A methionine on a helix of the target, a SnoaL-like domain-containing protein, lay within the site addressed by this 66-residue minibinder.

Target sequence: MTTQTAQTGQTADLALPGADRPLPDAGLRAARERVVLGHAMAQATGDVDGVLAAFPRGVVYRVLPFEEQPLVRPDQIRGYLEEMARAFPDMEHGVSVVHHTADALILEGTVAGTQAADWRGIPSRGRRMEVPVAVFFHFDGDILVDETIYYDHATAARQLA

Starting binder sequence: KVKIDVSIDVDPESDHPNVSFFESALEVVEELAAAGDPDLVVTLTVEQVGPDDAALDVKIRPDLDA

Predicted starting complex, target first:
Amino acid sequence: MTTQTAQTGQTADLALPGADRPLPDAGLRAARERVVLGHAMAQATGDVDGVLAAFPRGVVYRVLPFEEQPLVRPDQIRGYLEEMARAFPDMEHGVSVVHHTADALILEGTVAGTQAADWRGIPSRGRRMEVPVAVFFHFDGDILVDETIYYDHATAARQLA
Amino acid sequence: KVKIDVSIDVDPESDHPNVSFFESALEVVEELAAAGDPDLVVTLTVEQVGPDDAALDVKIRPDLDA
């Protein structure tokens, strides 16, 4: 019958957002990179206002797999940054690979830190984690719309046990 | 306070996106340095290597020694 579901859905998804749009030119790539770097600096210094300012249309900040719901309010961002600073006061974000699509800047790298407080149900034993992370920054032009962080929680939990 | 380590292993002819990101990181660092930000520590390493040509390492972390 019309099992258009997965197979046809994949075919129909050839018209996915960005499928027909040009890749960003050098100027747009640079503009997006500066937004992302400014955001990363604000995050590393615990500057909540700077983190929020990266999202002119309002923050949408996902941390997967652990945070099932996006962080969309200033108090949620403040709480998240404070939690991370308590749990990993030396947390390091590393970038090793950069990708540009029509609508996204994507970073591959690592997050690392030494646990100093209980975190996400894991009692602190003072151990260090270093896990892979991928971060997707979705843009409309040079306007950052949302950020999604995928980190390897299973590996982090194993390293911190 | 924040420490940024920025290094790239680059073929100067490369169009790899890592090169663009490295250049943007340098610009951000130069702007912060010109502003006299006392909370910024920067380590910059640039190397040139053969055809494998754009290995990037940008690390951002708090400077706990301050």
């Amino acid at each position: 019958m019309t099992t258009q579901t997965a197979q046809t859905g994949q075919t129909a998804d050839l018209a996915l957002p960005g499928a027909d749009r040009p890749l960003p030119d050098a100027g747009l790539r640079a503009a997006r990179e500066r937004v992302v770097l400014g955001h990363a600096m604000a995050q590393a210094t615990g500057d909540v206002d700077g983190v929020l300012a990266a999202f002119p249309r309002g923050v949408v900040y996902r941390v997967l797999p652990f945070e099932e719901q996006p962080l969309v309010r200033p108090d949620q961002i403040r709480g998240y940054l404070e939690e991370m600073a308590r749990a990993f006061p030396d947390m390091e974000h590393g970038v090793s690979v950069v990708h540009h699509t029509a609508d996204a800047l994507i970073l591959e790298g690592t997050v690392a830190g030494t646990q100093a407080a209980d975190w996400r149900g894991i009692p602190s034993r003072g151990r260090r984690m270093e896990v892979p992370v991928a971060v997707f920054f979705h843009f409309d032009g040079d306007i950052l719309v949302d950020e999604t962080i995928y980190y390897d929680h299973a590996t982090a939990a194993r390293q911190l046990a | 306070k924040v420490k940024i380590d920025v290094s790239i292993d680059v073929d100067p002819e490369s169009d790899h996106p890592n090169v663009s990101f490295f250049e943007s990181a340098l610009e951000v660092v130069e702007e912060l340095a010109a502003a006299g930000d006392p909370d910024l520590v920067v380590t910059l390493t640039v190397e040139q290597v053969g055809p494998d040509d754009a290995a990037l390492d940008v690390k951002i972390r708090p400077d706990l020694d301050a």

That residue, Met41, shared its helix with Glu33, Arg34 and Leu37, next to a target strand that included Glu92 to Ser96. The starting binder laid its first helix across this surface and paired its third strand with the target strand. All structures were modelled, and each binding outcome was predicted from the modelled interface rather than measured. Every round was compared with the template, the best design up to that point, and all mutations were in the binder.

## Round 1: Ser24 and Glu27

The mutations p.Ser24Asn and p.Glu27Asn replaced helix residues that formed, respectively, a hydrogen bond with target Glu33 and a salt bridge with target Arg34. The model suggested that the pair hindered target recognition. No reliable pose emerged, so the loss of these polar contacts remained only a possible cause.

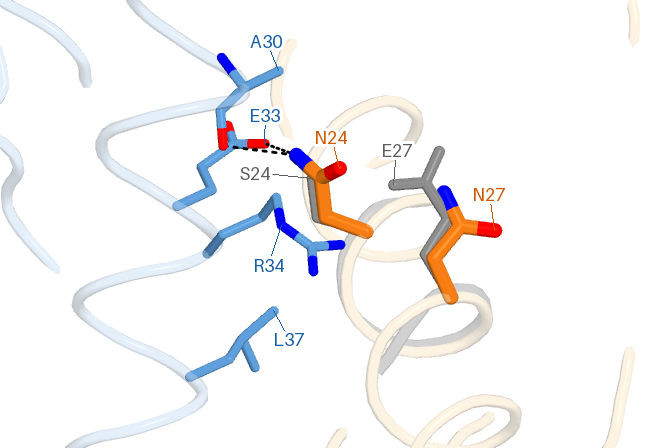
Mutations p.Ser24Asn and p.Glu27Asn, with old side chains gray, new ones orange, and target residues including Glu33 and Arg34 blue. These views use one predicted model apiece and draw its polar contacts as dashes; the description keeps to bonds found in a majority of the models.

## Round 2: Leu56 and Val58

In the third strand, p.Leu56Val altered a residue resting against target Ser96, and p.Val58Tyr one whose backbone paired with target Val95. Together they were predicted to disfavor binding. The variant could not be placed confidently; tyrosine may have crowded the paired strands, but neither mutation was tested alone.

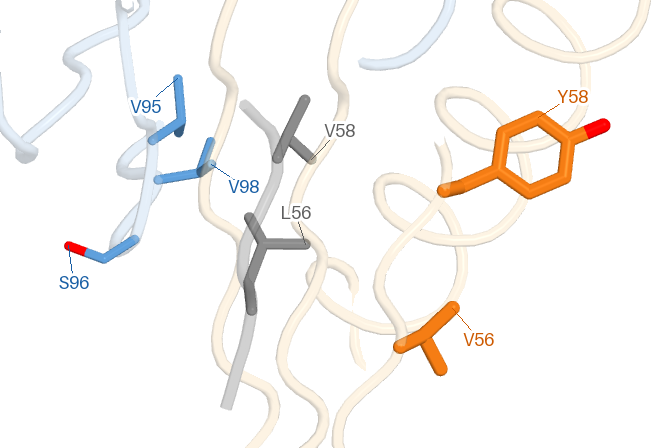
Mutations p.Leu56Val and p.Val58Tyr, overlaid on the earlier pose beside target Val95, Ser96 and Val98.

## Round 3: Ile60 and Arg61

Next came p.Ile60Tyr and p.Arg61His. Binder Ile60 had touched target Met41 and paired with the His93 backbone, while binder Arg61 formed a salt bridge with target Glu92. Bearing both mutations, the binder was expected to bind less strongly. Its pose was too uncertain to explain why.

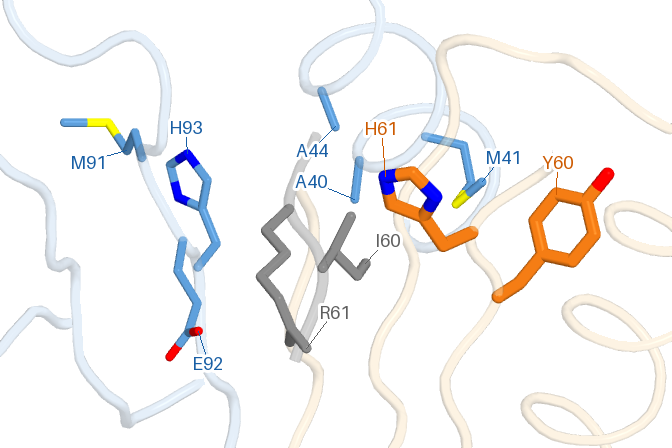
Mutations p.Ile60Tyr and p.Arg61His, overlaid on the earlier pose near target Met41, Glu92 and His93.

## Round 4: Asp5 and Val49

The mutations p.Asp5Asn and p.Val49Thr, in the first and second strands, changed residues without stable target contacts. The computed outcome was a large gain in binding, and the variant became the template.

Neither new residue engaged the target steadily. Elsewhere, binder Leu32 reached target Met41 and binder Leu40 reached Ala44 and Thr45, while binder Val2 left Met41 and Thr45 and binder Lys59 lost its salt bridge to Glu92. The effect seemed indirect, and the contacts did not explain how it arose.

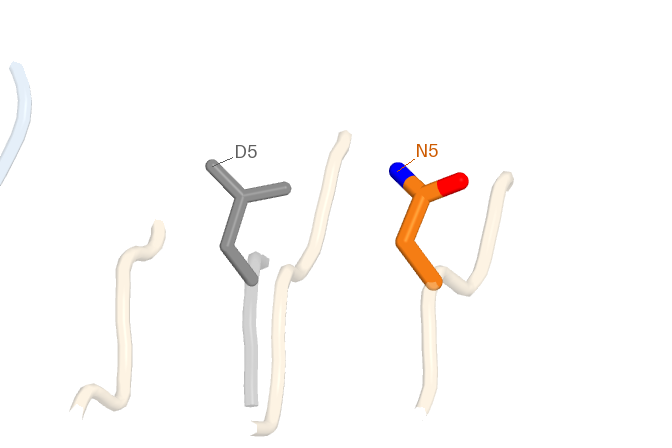
Mutation p.Asp5Asn, with the old binder superimposed on the new pose.

## Round 5: Ile60

With p.Ile60Ser, a small polar residue replaced the one contacting target Met41 and His93. Modelled with the target, this variant appeared to be a much weaker binder. Ser60 kept neither contact, and the pose shifted so that the binder's first strand paired with target His93 and Val95. Isoleucine's fit against Met41 had probably helped hold the third strand in place.

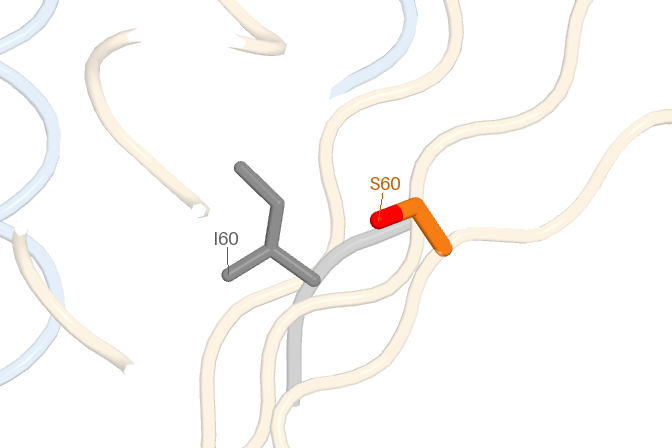
Mutation p.Ile60Ser, with the old binder laid onto the new pose.

## Round 6: Leu40

In the second strand, p.Leu40Arg replaced a leucine lying against target Met41, Ala44 and Thr45. The model suggested that this greatly hindered recognition. Arg40 kept Thr45 and formed a salt bridge with target Asp47, but left Met41 and Ala44. The new charge pair apparently could not repay the lost nonpolar packing.

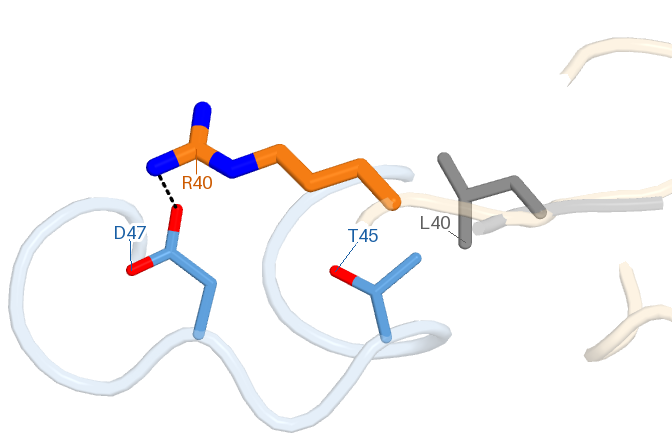
Mutation p.Leu40Arg near target Thr45 and Asp47, with the old binder laid onto the new pose.

## Round 7: Arg61

The mutation p.Arg61Leu removed the charge paired with target Glu92. This third-strand change was predicted to strongly disfavor binding. Leu61 still touched Glu92 but could form no salt bridge, suggesting that charge mattered more than contact alone. Binder Leu40 also ceded target Ala44 and Thr45 to binder Val2.

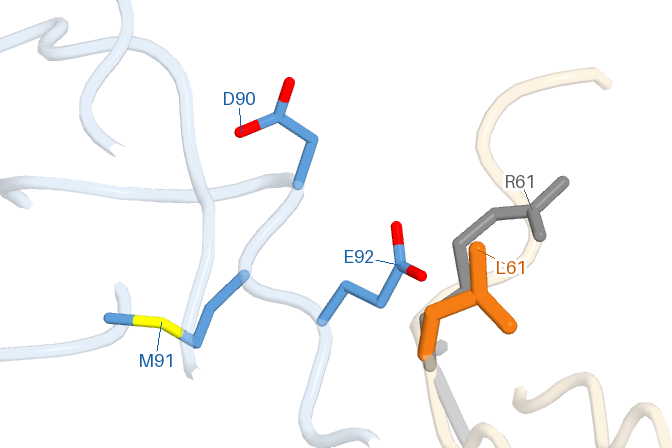
Mutation p.Arg61Leu beside target Asp90, Met91 and Glu92.

## Round 8: Leu32

On the helix, p.Leu32Phe enlarged a side chain touching target Met41. Bearing this mutation, the binder was predicted to bind more strongly, and it became the template. Phe32 contacted target Gly38 as well as Met41, and binder Val29 also reached Met41. Glycine's lack of a side chain plausibly left room for the ring to settle against the target helix.

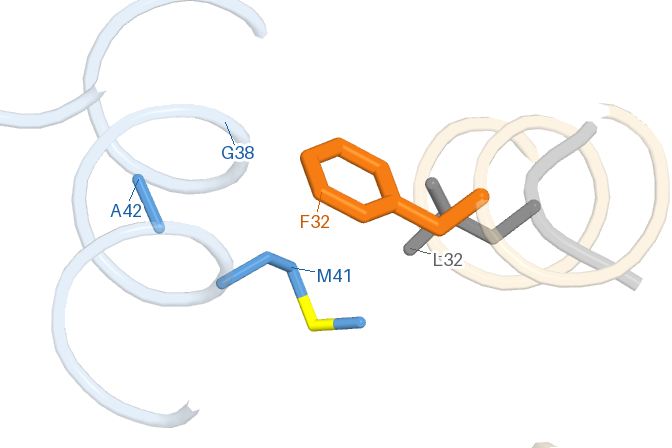
Mutation p.Leu32Phe with target Gly38, Met41 and Ala42.

## Round 9: Pro17

Early in the helix, p.Pro17Asp replaced a proline that only grazed target Val98. The computed outcome was a large loss of binding. Asp17 formed a salt bridge with target Arg29 and touched Val98 and His100, but the pose shifted and binder Pro38 and Leu40 lost target Thr45. Proline's rigidity may have helped orient the binder.

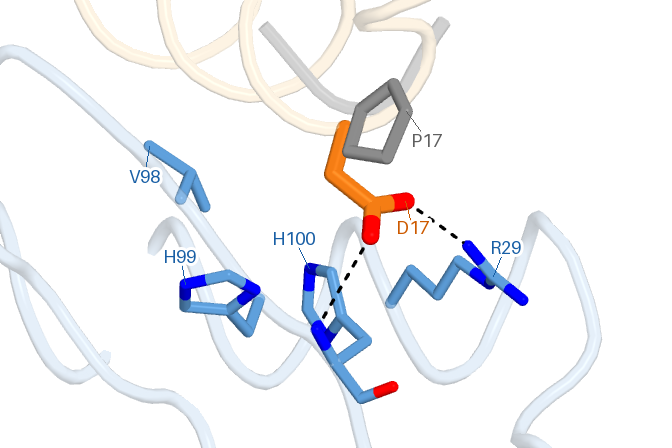
Mutation p.Pro17Asp near target Arg29, Val98 and His100.

## Round 10: Glu31

The mutation p.Glu31Asp shortened a helix side chain that formed a salt bridge with target Arg34. In the modelled complex, the variant seemed about equal as a binder and was not retained. Asp31 made no lasting target contact, implying that this bridge contributed little.

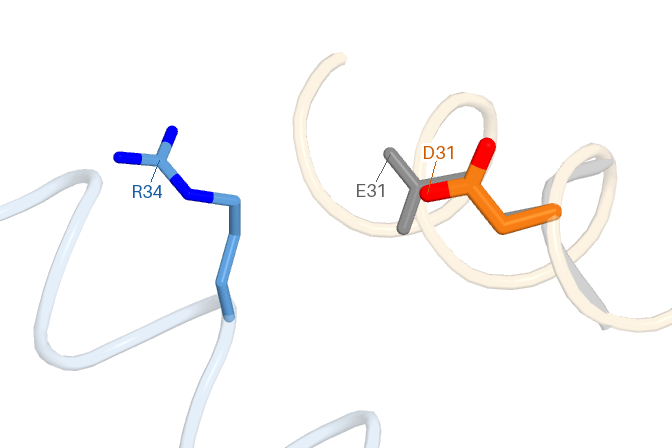
Mutation p.Glu31Asp with target Arg34.

## Round 11: Ser24

With p.Ser24Arg, a long cationic side chain replaced the serine hydrogen-bonded to target Glu33. The model suggested severely impaired recognition. Arg24 formed a salt bridge with Glu33 and touched target Ala30, Arg34 and Leu37, but its charge lay close to that of Arg34. Repulsion and bulk probably outweighed the added contacts.

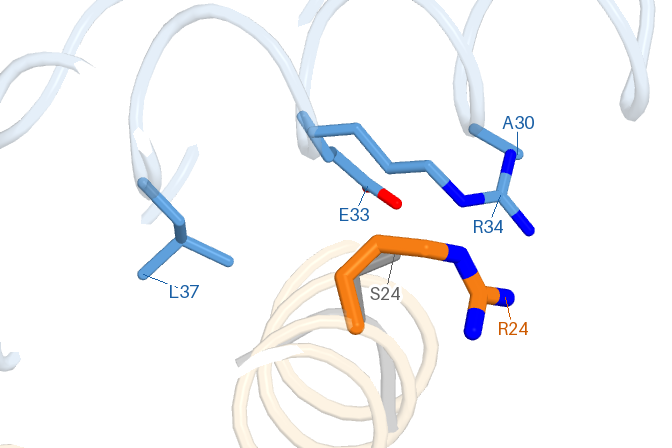
Mutation p.Ser24Arg among target Ala30, Glu33, Arg34 and Leu37.

## Round 12: Val58

The mutation p.Val58Leu lengthened the residue whose backbone paired with target Val95. Its predicted influence on binding was roughly neutral, and the template stayed unchanged. Leu58 kept the hydrogen bond and added packing against Val95, suggesting that the backbone did most of the work here.

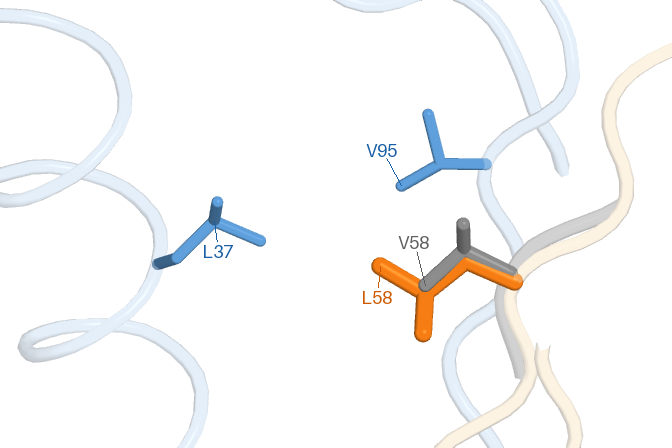
Mutation p.Val58Leu with target Leu37 and Val95.

## Round 13: Leu56

Nearby, p.Leu56Ile moved the branch point of a side chain touching target Val95 and Ser96. With this mutation, the binder was expected to bind about as strongly, and it was not carried forward. Ile56 retained only Ser96, so the Val95 contact seemed dispensable.

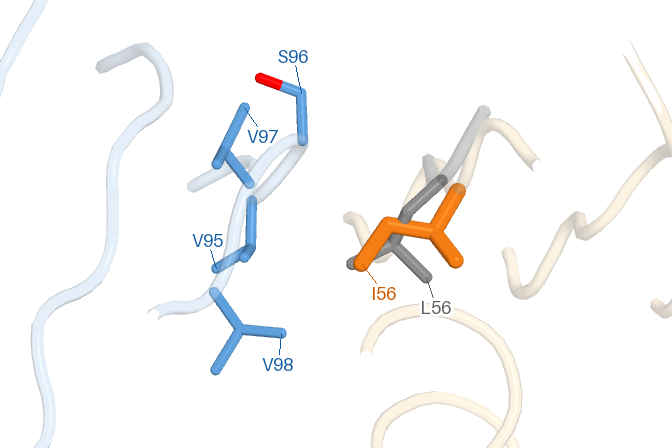
Mutation p.Leu56Ile alongside target Val95 to Val98.

## Round 14: Ser7 and Val29

The mutation p.Ser7Lys changed a first-strand residue without stable target contact, while p.Val29Ala trimmed a helix residue touching target Met41. The predicted outcome was a gain in binding, and both entered the template.

Lys7 made no steady contact, and Ala29 still touched Met41. Binder Val28 and Val42 now reached Met41 too, and binder Phe32 reached target Ala42, although binder Leu40 lost Ala44. Alanine may have let the helices sit closer, but its effect could not be separated from that of lysine.

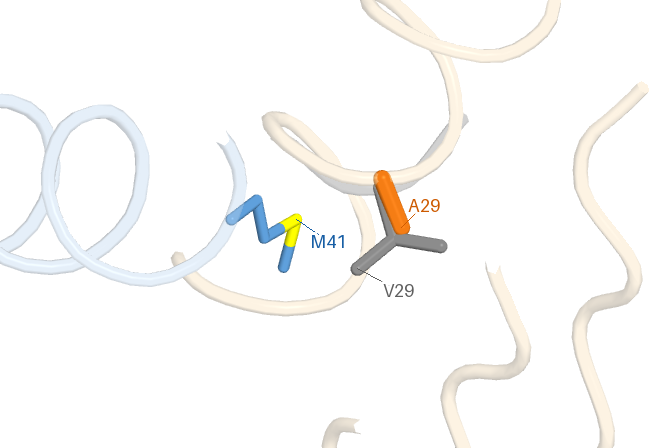
Mutation p.Val29Ala beside target Met41.

## Round 15: Ile60 and Pro62

Here p.Ile60Asn altered the partner of target Met41 and His93, and p.Pro62Met that of target Asp90. The modelled variant appeared to be a far weaker binder. Neither new residue held a target contact, and the pose shifted, costing binder Phe32 its contacts with target Gly38 and Ala42. The resemblance to p.Ile60Ser suggested a disturbed strand anchor, although either mutation could have contributed.

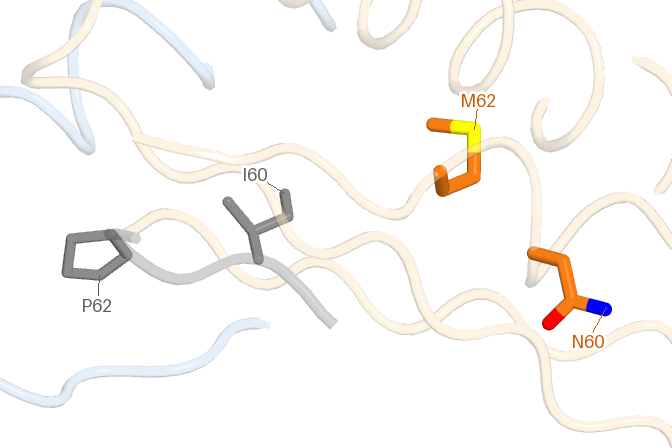
Mutations p.Ile60Asn and p.Pro62Met, with the old binder superimposed on the new pose.

## Round 16: Ser24 and Val28

On the helix, p.Ser24Glu replaced the hydrogen-bond partner of target Glu33, and p.Val28Ile enlarged a residue against target Arg34, Leu37 and Met41. The model suggested that the pair hindered recognition. Ile28 kept the same partners, while Glu24 formed a salt bridge with Arg34 but also touched Glu33. Neighboring negative charges or added bulk may have been responsible.

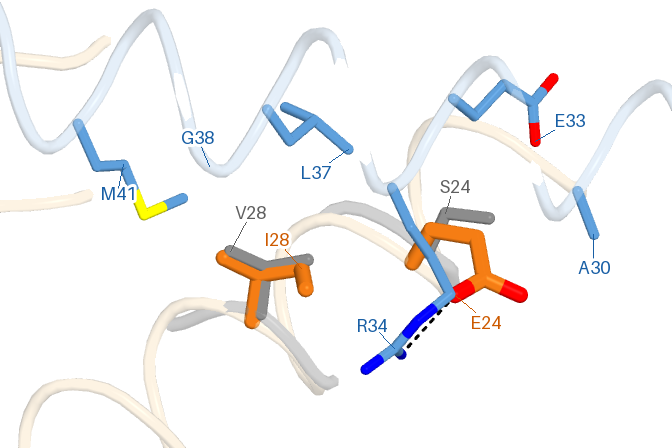
Mutations p.Ser24Glu and p.Val28Ile with target Glu33, Arg34, Leu37 and Met41.

## Round 17: Leu56 and Ile60

The mutation p.Leu56Asn replaced a residue now only brushing target Val95, Ser96 and Val98, and p.Ile60Leu reshaped the one contacting target Met41 and His93. These third-strand changes were predicted to strongly disfavor binding. Both positions disengaged, and in the shifted pose binder Lys7 paired with the target Val95 backbone. Keeping position 60 hydrophobic was apparently insufficient, at least with a polar residue at 56.

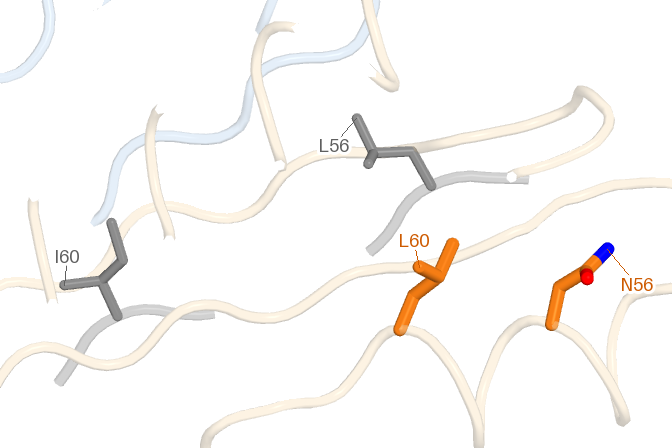
Mutations p.Leu56Asn and p.Ile60Leu, with the old binder laid onto the new pose.

## Round 18: Ser24 and Leu40

The mutation p.Ser24Gly removed the hydroxyl facing target Glu33, while p.Leu40Asp put a charge where leucine had touched target Met41 and Thr45. Bearing both, the binder was predicted to bind much less strongly. No dependable pose was obtained; a more flexible helix and lost nonpolar packing were both plausible causes.

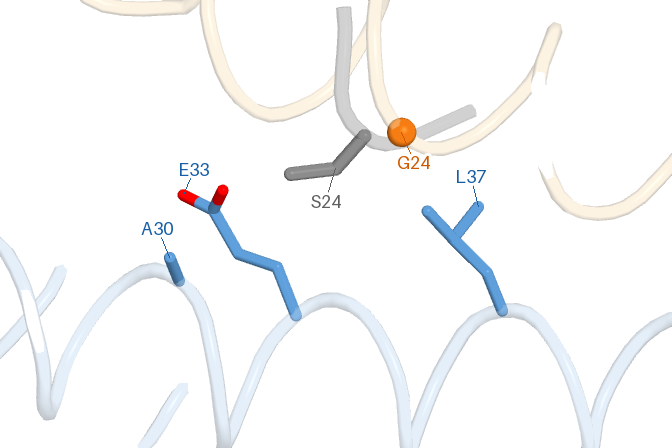
Mutation p.Ser24Gly near target Ala30, Glu33 and Leu37.

## The best design and the target's preferences

The best design came from round 14 and carried p.Asp5Asn, p.Ser7Lys, p.Val29Ala, p.Leu32Phe and p.Val49Thr. Its interface was modelled with confidence, and its predicted binding was far better than that of the starting design.

Final binder sequence: KVKINVKIDVDPESDHPNVSFFESALEVAEEFAAAGDPDLVVTLTVEQTGPDDAALDVKIRPDLDA

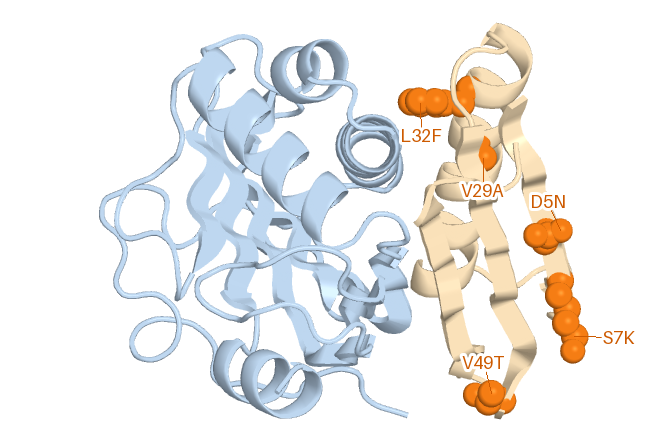
The final complex, with the target pale blue, the binder pale orange and side chains differing from the start as orange spheres.

The predictions favored a nonpolar enclosure for target Met41, built from binder Val28, Ala29, Phe32, Leu40, Val42 and Ile60. Single mutations supported phenylalanine over leucine at 32, leucine over arginine at 40 and isoleucine over serine at 60. Binder Phe21 and Ala25, neither of them varied, extended this packing to target Leu37.

They also favored backbone pairing of binder positions 58 and 60 with target Val95 and His93, a positive side chain at 61 facing target Glu92, and a small hydrogen-bonding serine at 24 facing target Glu33. Binder Glu27 kept its salt bridge to target Arg34 but was never tested alone. Conservative changes at binder positions 31, 56 and 58 were tolerated individually. The predictions argued against replacing Ile60 and against the charged residues tried at binder positions 17, 24 and 40, even when these made a new salt bridge.